Shaping a minibinder against Cas5

The binder covers a surface of the Type I-B CRISPR-associated protein Cas5 made of strands and neighbouring loops, with aromatic side chains, arginines and exposed backbone. Structures and outcomes alike are computed, so each binding verdict reflects how a predicted interface is rated and none is a measurement.

Target sequence: MHVLKVVAEGLTTSFRYPHFMQQVHPSFPMPPPATLYGHLCSALGEWFDPAGVKVAYQFTYQGKARDLEHIVLAEPAGGKLGETRLPKVLEGNINPFEREIFFQPRLTLYVNRPEWAAMFRSPRYAVVLGRSQDLFTYTSVEVIQLERSERAYFGYTLLPYEMALQARRGMTVLMPRFLDYHRNRYPTFRRYFVVQEPVVLPPEEGPHFADTRHGSFWVDPTAPFYQGTPLGLMFLSFVGEED

Starting binder, 66 residues: SYYDVDLKAKRPVLLELKNGTDIVVIYDSDTERWNLYIIDPDDKQEHISLKDLDNKKLNEIVDKYQ

The predicted pose of the binder on its target:
């Protein structure tokens, strides 16, 4: 399969919650799919039909600052909480909605639209990711041929939620998949699995984890190998069913 | 279950219900409305938009999905 591979680099960024416009805001631990749709539209200079468009990506950074102010994970009040305002139970679990600012971020983005390469070499607007004031530069734009492999690694990437049990290393995050610009940018949320440290799939023990229709993974053979395995790519859609 | 949430802070709130349903509560300062996004265990979503929201109303809505 031929795909567009783009590398974008910047100085800083953050990934805001929908409708949240304050200067200090809760954020996602990596760019949600809805952010990638907006990024692609900006690069093309126009809105496009998201149907059939698929992305896979890695997001890395040199540094991260975490804000101690965070989204409240509300827990059920016990029988005595109505009489006392003891916050110890209510402060326990603010995850995954920590406020994060990333320094020297790098996006490696794969799109099943190799014909878009010329537009990315000459983007209509300034390249941004996350915040409109945070400028990025495309340091690489190429069309590559993906290969199939029975084993692959996944790192610094976003996977479908159903892979969480197979990967066993990462966190589940509820993210905006797509923003409906015809309806006040109302988000459609979906559960994803964020993998940071590389994991090789399938694992050596356990049931079938090649829940791909072909029993193998798409891989980028031009990316660095990890423990003798090529980089795996799990393509995500903006709308419709995930395959 | 009853949720005691500080809605005056207007920060985003995530409620994780025992049945696997999640409710995201977001105040939109541009429209001055509260938005509740209810995501069931299969990622099917409902949206509720309200001008005003307090803990009583929040828990009335939550009870419909528990």

Each trial is compared with the parent sequence, the best design so far. Replacements are always in the binder and carry forward only where stated.

Q: Trial 1 pairs L15F with Q45M. L15, in the first strand, has no steady contact, while Q45, in the fourth, hydrogen-bonds to the backbone of target P187 and F189. Is the variant predicted to bind tighter or looser?

A: Looser. The binder shifts, with F15 meeting target I94 and M45 lying against Y186 and F189. Methionine cannot make glutamine's hydrogen bonds, a plausible cost, though neither replacement is isolated.

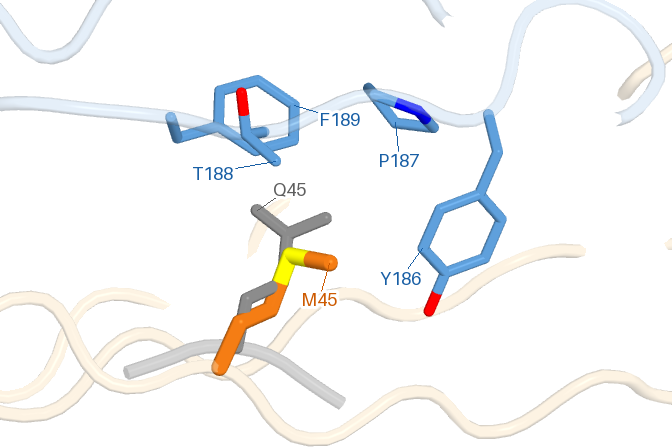
Q45M beside target Y186, P187, T188 and F189, with the old side chain gray, the new one orange and target residues blue. Dashes in these pictures mark polar contacts in a single prediction; a bond that most other predictions lack is treated as absent in the text.

Q: Trial 2 makes Q45N, shortening the side chain that bonds to the target backbone and rests on T188. Is modelled binding tightened or loosened?

A: Greatly loosened, by the look of it. No reliable binding arrangement emerges. Asparagine keeps the amide but probably lacks the reach.

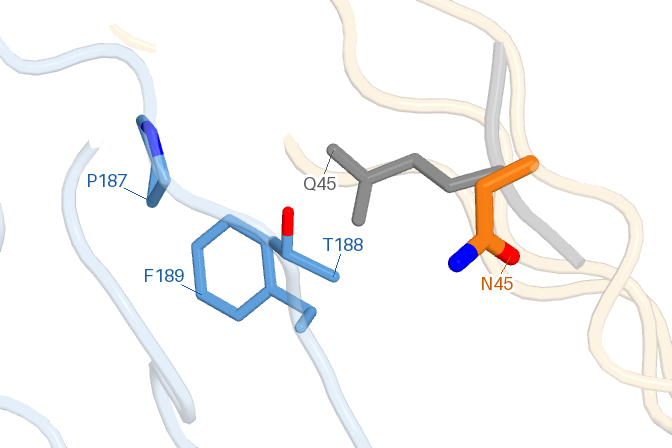
Q45N near target P187, T188 and F189.

Q: Trial 3 makes L14I in the first strand, where leucine leans on target F97. Would the predicted complex be more or less stable?

A: About equally stable. I14 keeps the F97 contact and adds a backbone hydrogen bond with target N95, without evident benefit. The two greasy side chains seem interchangeable here.

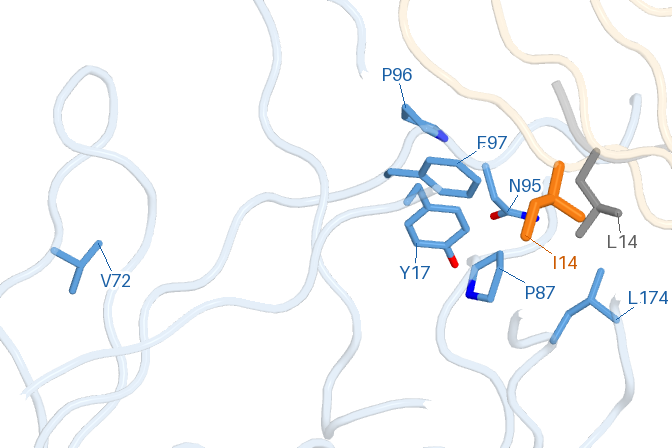
L14I with target residues including N95, F97 and L174.

Q: Trial 4 makes S29P in a loop that only grazes target H19 and M21. Does it give better predicted affinity?

A: Yes, better affinity, and S29P joins the parent sequence. P29 still only brushes H19, while binder Q45 gains a hydrogen bond to target Y186. Proline may help indirectly by stiffening the loop.

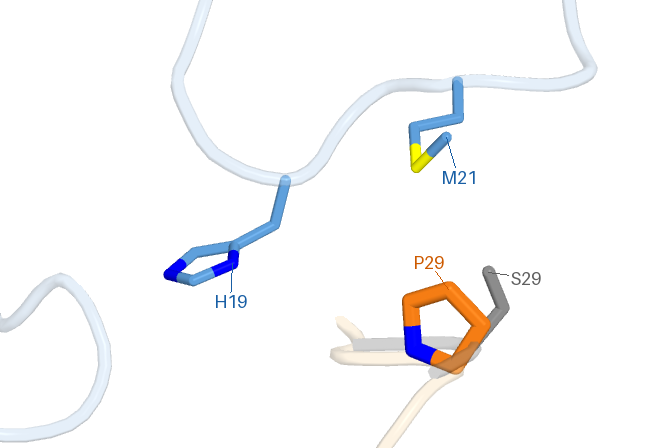
S29P beside target H19 and M21.

Q: Trial 5 combines R11Q, L14Q and D43Q. In the current model, loop residue R11 touches target F20, L14 skims L174, and fourth-strand D43 forms a salt bridge with R191. What is the computed consequence?

A: Enhanced binding, so all three carry forward. Q11 keeps F20, and both Q14 and binder D22 settle against target L174. Q43 gives up the salt bridge but lies along R190 and R191, still bonding to the R191 backbone. Closer fit may outweigh the lost charge pair, although this trial cannot divide the credit.

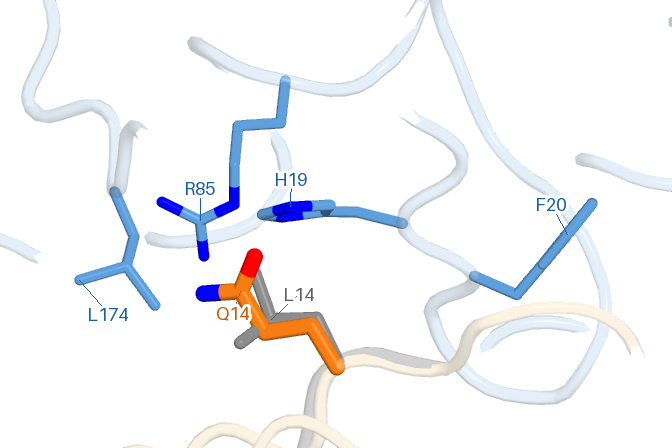
L14Q with target H19, F20, R85 and L174.

Q: Trial 6 makes Y37F, removing the hydroxyl from a third-strand ring that sits against target Y186, P187 and F189. Does the variant retain less predicted affinity?

A: No, it retains about the same. The binder shifts, but F37 keeps all three contacts, suggesting that the ring matters more than the hydroxyl.

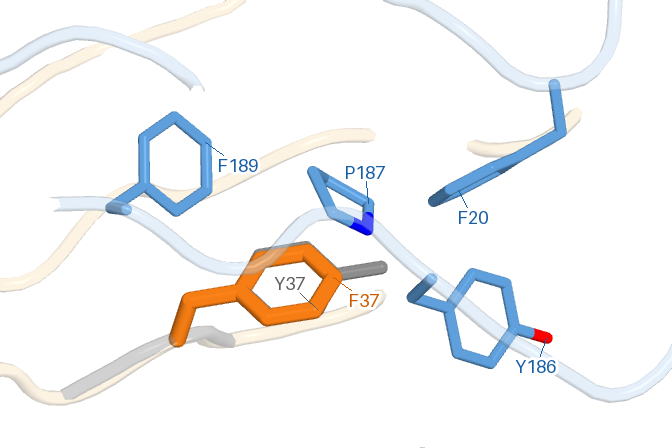
Y37F with target F20, Y186, P187 and F189.

Q: Trial 7 pairs E16S with I26M. First-strand E16 has no lasting contact, and second-strand I26 only grazes target Y17 and F189. Is this predicted to be a tighter or looser binder?

A: Tighter, and both replacements enter the parent sequence. The binder repositions, with S16 pairing backbone to backbone with target N93 and hydrogen-bonding to N95. M26 and binder V24 now press on target Y17. A small polar residue may let the strand approach while flexible methionine reaches the ring; either could be responsible.

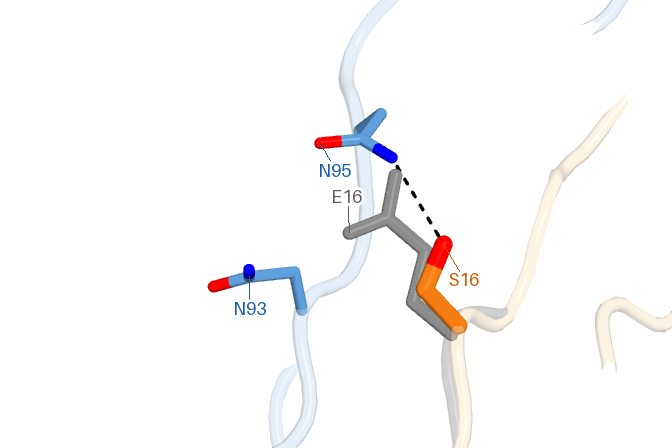
E16S beside target N93 and N95.

Q: Trial 8 makes Q45V, where glutamine now bonds to target Y186 as well as the P187 and F189 backbone. Is modelled binding tightened or loosened?

A: Sharply loosened, it seems. The prediction finds no convincing placement. Short, branched valine has no polar group to supply those bonds.

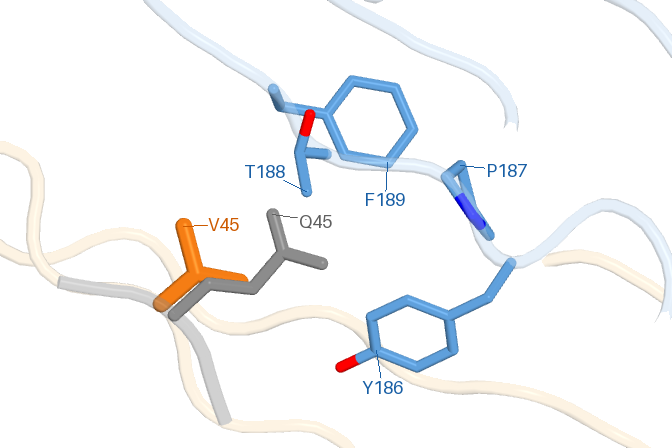
Q45V near target Y186, P187, T188 and F189.

Q: Trial 9 combines D6N, Q14H and I39T. Loop residue D6 brushes target V72; Q14 pairs with the N95 backbone and touches F97 and L174; third-strand I39 contacts L174 and F189. Would the computed complex be more or less stable?

A: Less stable. In a shifted arrangement, N6 has no steady partner, H14 keeps only L174, and T39 loses F189. Thinner contact at both 14 and 39 could explain the decline.

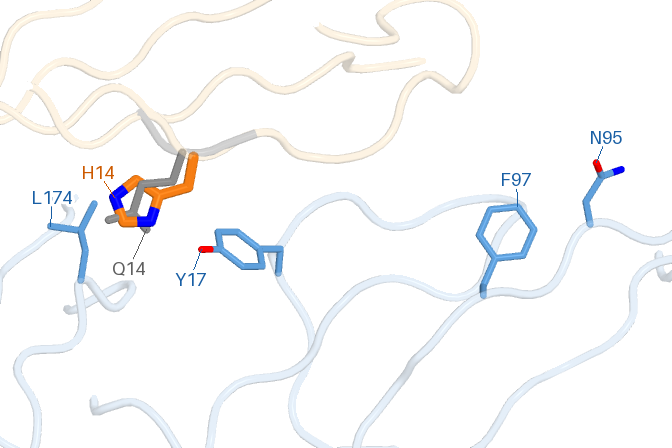
Q14H with target Y17, N95, F97 and L174.

Q: Trial 10 pairs Y2F with V24E. Y2 skims the target loop around P76, and second-strand V24 rests against Y17 and F189. Is predicted affinity better?

A: No, poorer. F2 makes no steady contact, and binder D22 leaves target L174. E24 still touches both rings, but a charge in this greasy spot is probably costly. The effect of Y2F cannot be separated out.

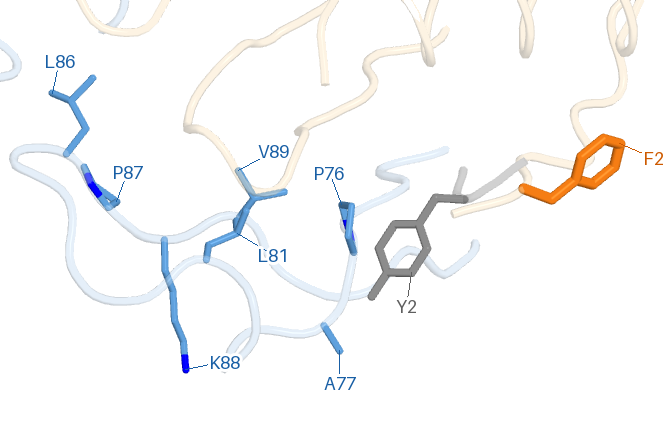
Y2F near target residues including P76, A77 and L81.

Q: Trial 11 combines Y3F, Y37K and Q66M. Loop residue Y3 touches target I94, Y37 covers Y186, P187 and F189, and terminal Q66 has no regular partner. What happens to predicted binding?

A: It is greatly reduced. The binder moves, F3 adds target G92, and M66 reaches E91. K37 bonds to the P187 backbone and touches F189 but leaves Y186, while binder Q45 loses its bonds to Y186 and P187. Losing the ring is a likely cause, uncompensated by new salt bridges to target R185.

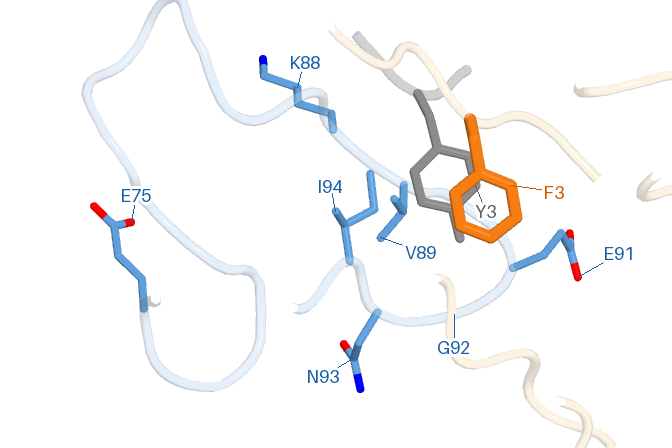
Y3F with target residues including E91, G92 and I94.

Q: Trial 12 pairs Q14L with Q45L. Q14 meets target N95, F97 and L174, and Q45 bonds to Y186, P187 and F189. Does the variant retain less modelled affinity?

A: Yes, far less, and no dependable complex is predicted. Earlier designs had a modelled interface with L14, whereas every variant lacking Q45 has fared worse, so suspicion falls mainly on Q45L.

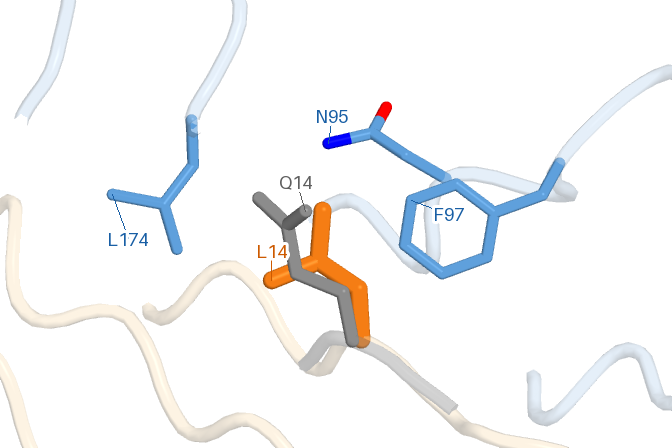
Q14L near target N95, F97 and L174.

Q: Trial 13 combines V13I, Q14I and S16A in the first strand. V13 touches target V72, Q14 meets N95, F97 and L174, and S16 bonds to N93 and N95. Is the predicted binding tighter or looser?

A: Looser. The binder shifts, I13 merely brushes V72, I14 lies against I71 and F97, and A16 has no stable contact. The strand's hydrogen bonds to N93 and N95 disappear, suggesting that extra greasy bulk is a poor substitute.

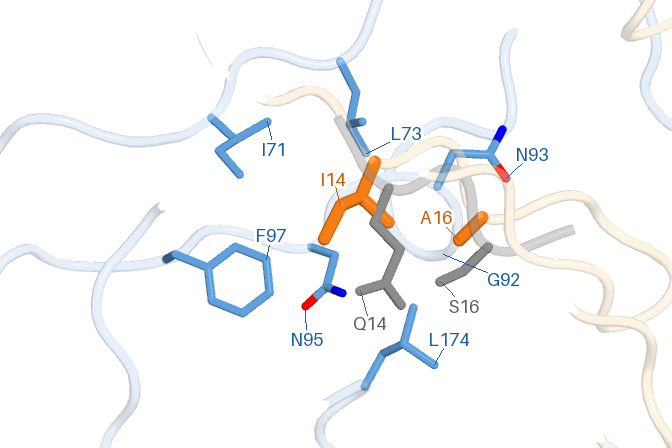
Q14I and S16A with target residues including I71, N93, N95 and F97.

Q: Trial 14 makes Q43D, restoring aspartate where glutamine lies along target R190 and R191. Is computed binding tightened or loosened?

A: Loosened, by the look of it. D43 forms salt bridges with both arginines, but the binder shifts and loses contacts with target Y17, V72 and L174. This lone replacement supports glutamine at 43, perhaps because it better suits the overall fit.

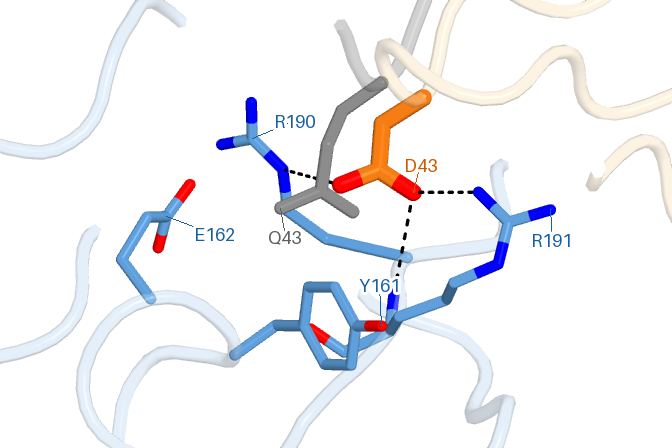
Q43D with target Y161, E162, R190 and R191.

Q: Trial 15 combines Y37T, I39V and H47E. Y37 covers target Y186, P187 and F189, I39 touches L174 and F189, and fourth-strand H47 rests on Y186. Would the predicted complex be more or less stable?

A: Much less stable. With the binder displaced, T37 keeps only F189, V39 loses that ring, and E47 hardly reaches Y186. Binder Q45 also loses its Y186 bond. Together, the smaller side chains probably leave this aromatic patch poorly covered.

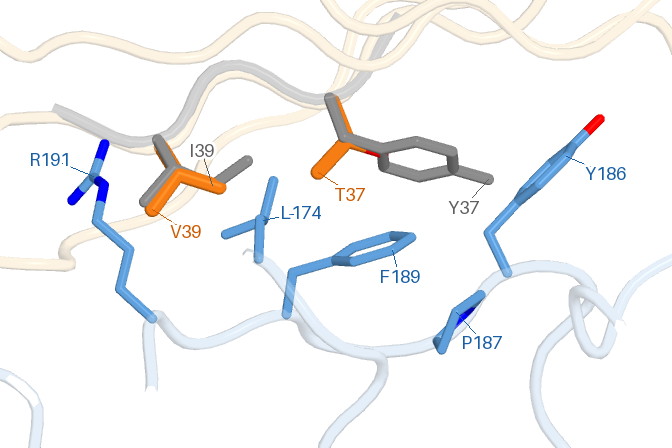
I39V and Y37T with target L174, Y186, P187, F189 and R191.

Q: Trial 16 makes D22E, lengthening a second-strand acid that touches target L174 and forms a salt bridge with R191. Is predicted affinity better?

A: No, poorer. E22 keeps both interactions, so the contacts do not explain the result.

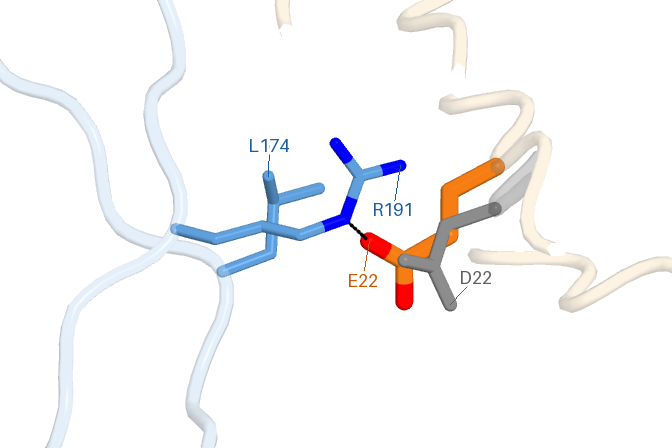
D22E beside target L174 and R191.

The best design overall comes from trial 7 and carries R11Q, L14Q, E16S, I26M, S29P and D43Q. Its interface is modelled with confidence, and its predicted binding is far better than the starting binder's.

Final sequence: SYYDVDLKAKQPVQLSLKNGTDIVVMYDPDTERWNLYIIDPDQKQEHISLKDLDNKKLNEIVDKYQ

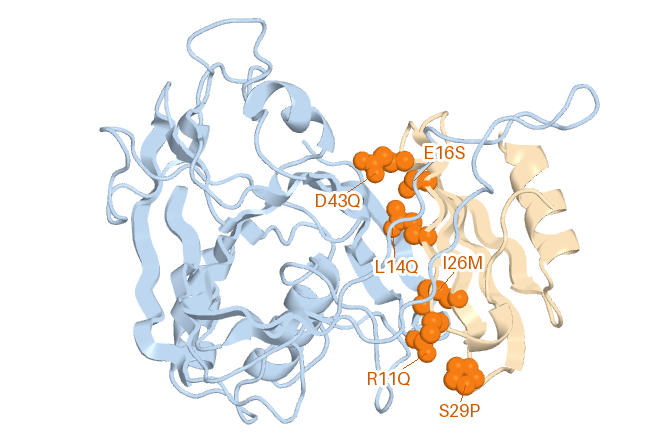
The final complex, with the target pale blue, the binder pale orange and side chains that differ from the start as orange spheres.

The predictions favor a binder that grips the target from Y186 to R191. Binder position 45 needs glutamine's reach and hydrogen bonds, and 37 suits an aromatic ring, either tyrosine or phenylalanine. Glutamine is preferred to aspartate at 43, aspartate to glutamate at 22, and proline to serine in the loop at 29.

On evidence from combined replacements, the predictions also favor Q14 and S16 along target N93 and N95, nonpolar V24 and M26 against Y17, I39 against L174 and F189, and H47 against Y186. They argue against shorter or nonpolar side chains at 45, losing the ring at 37, placing a charge at 24, and pursuing salt bridges at the expense of fit.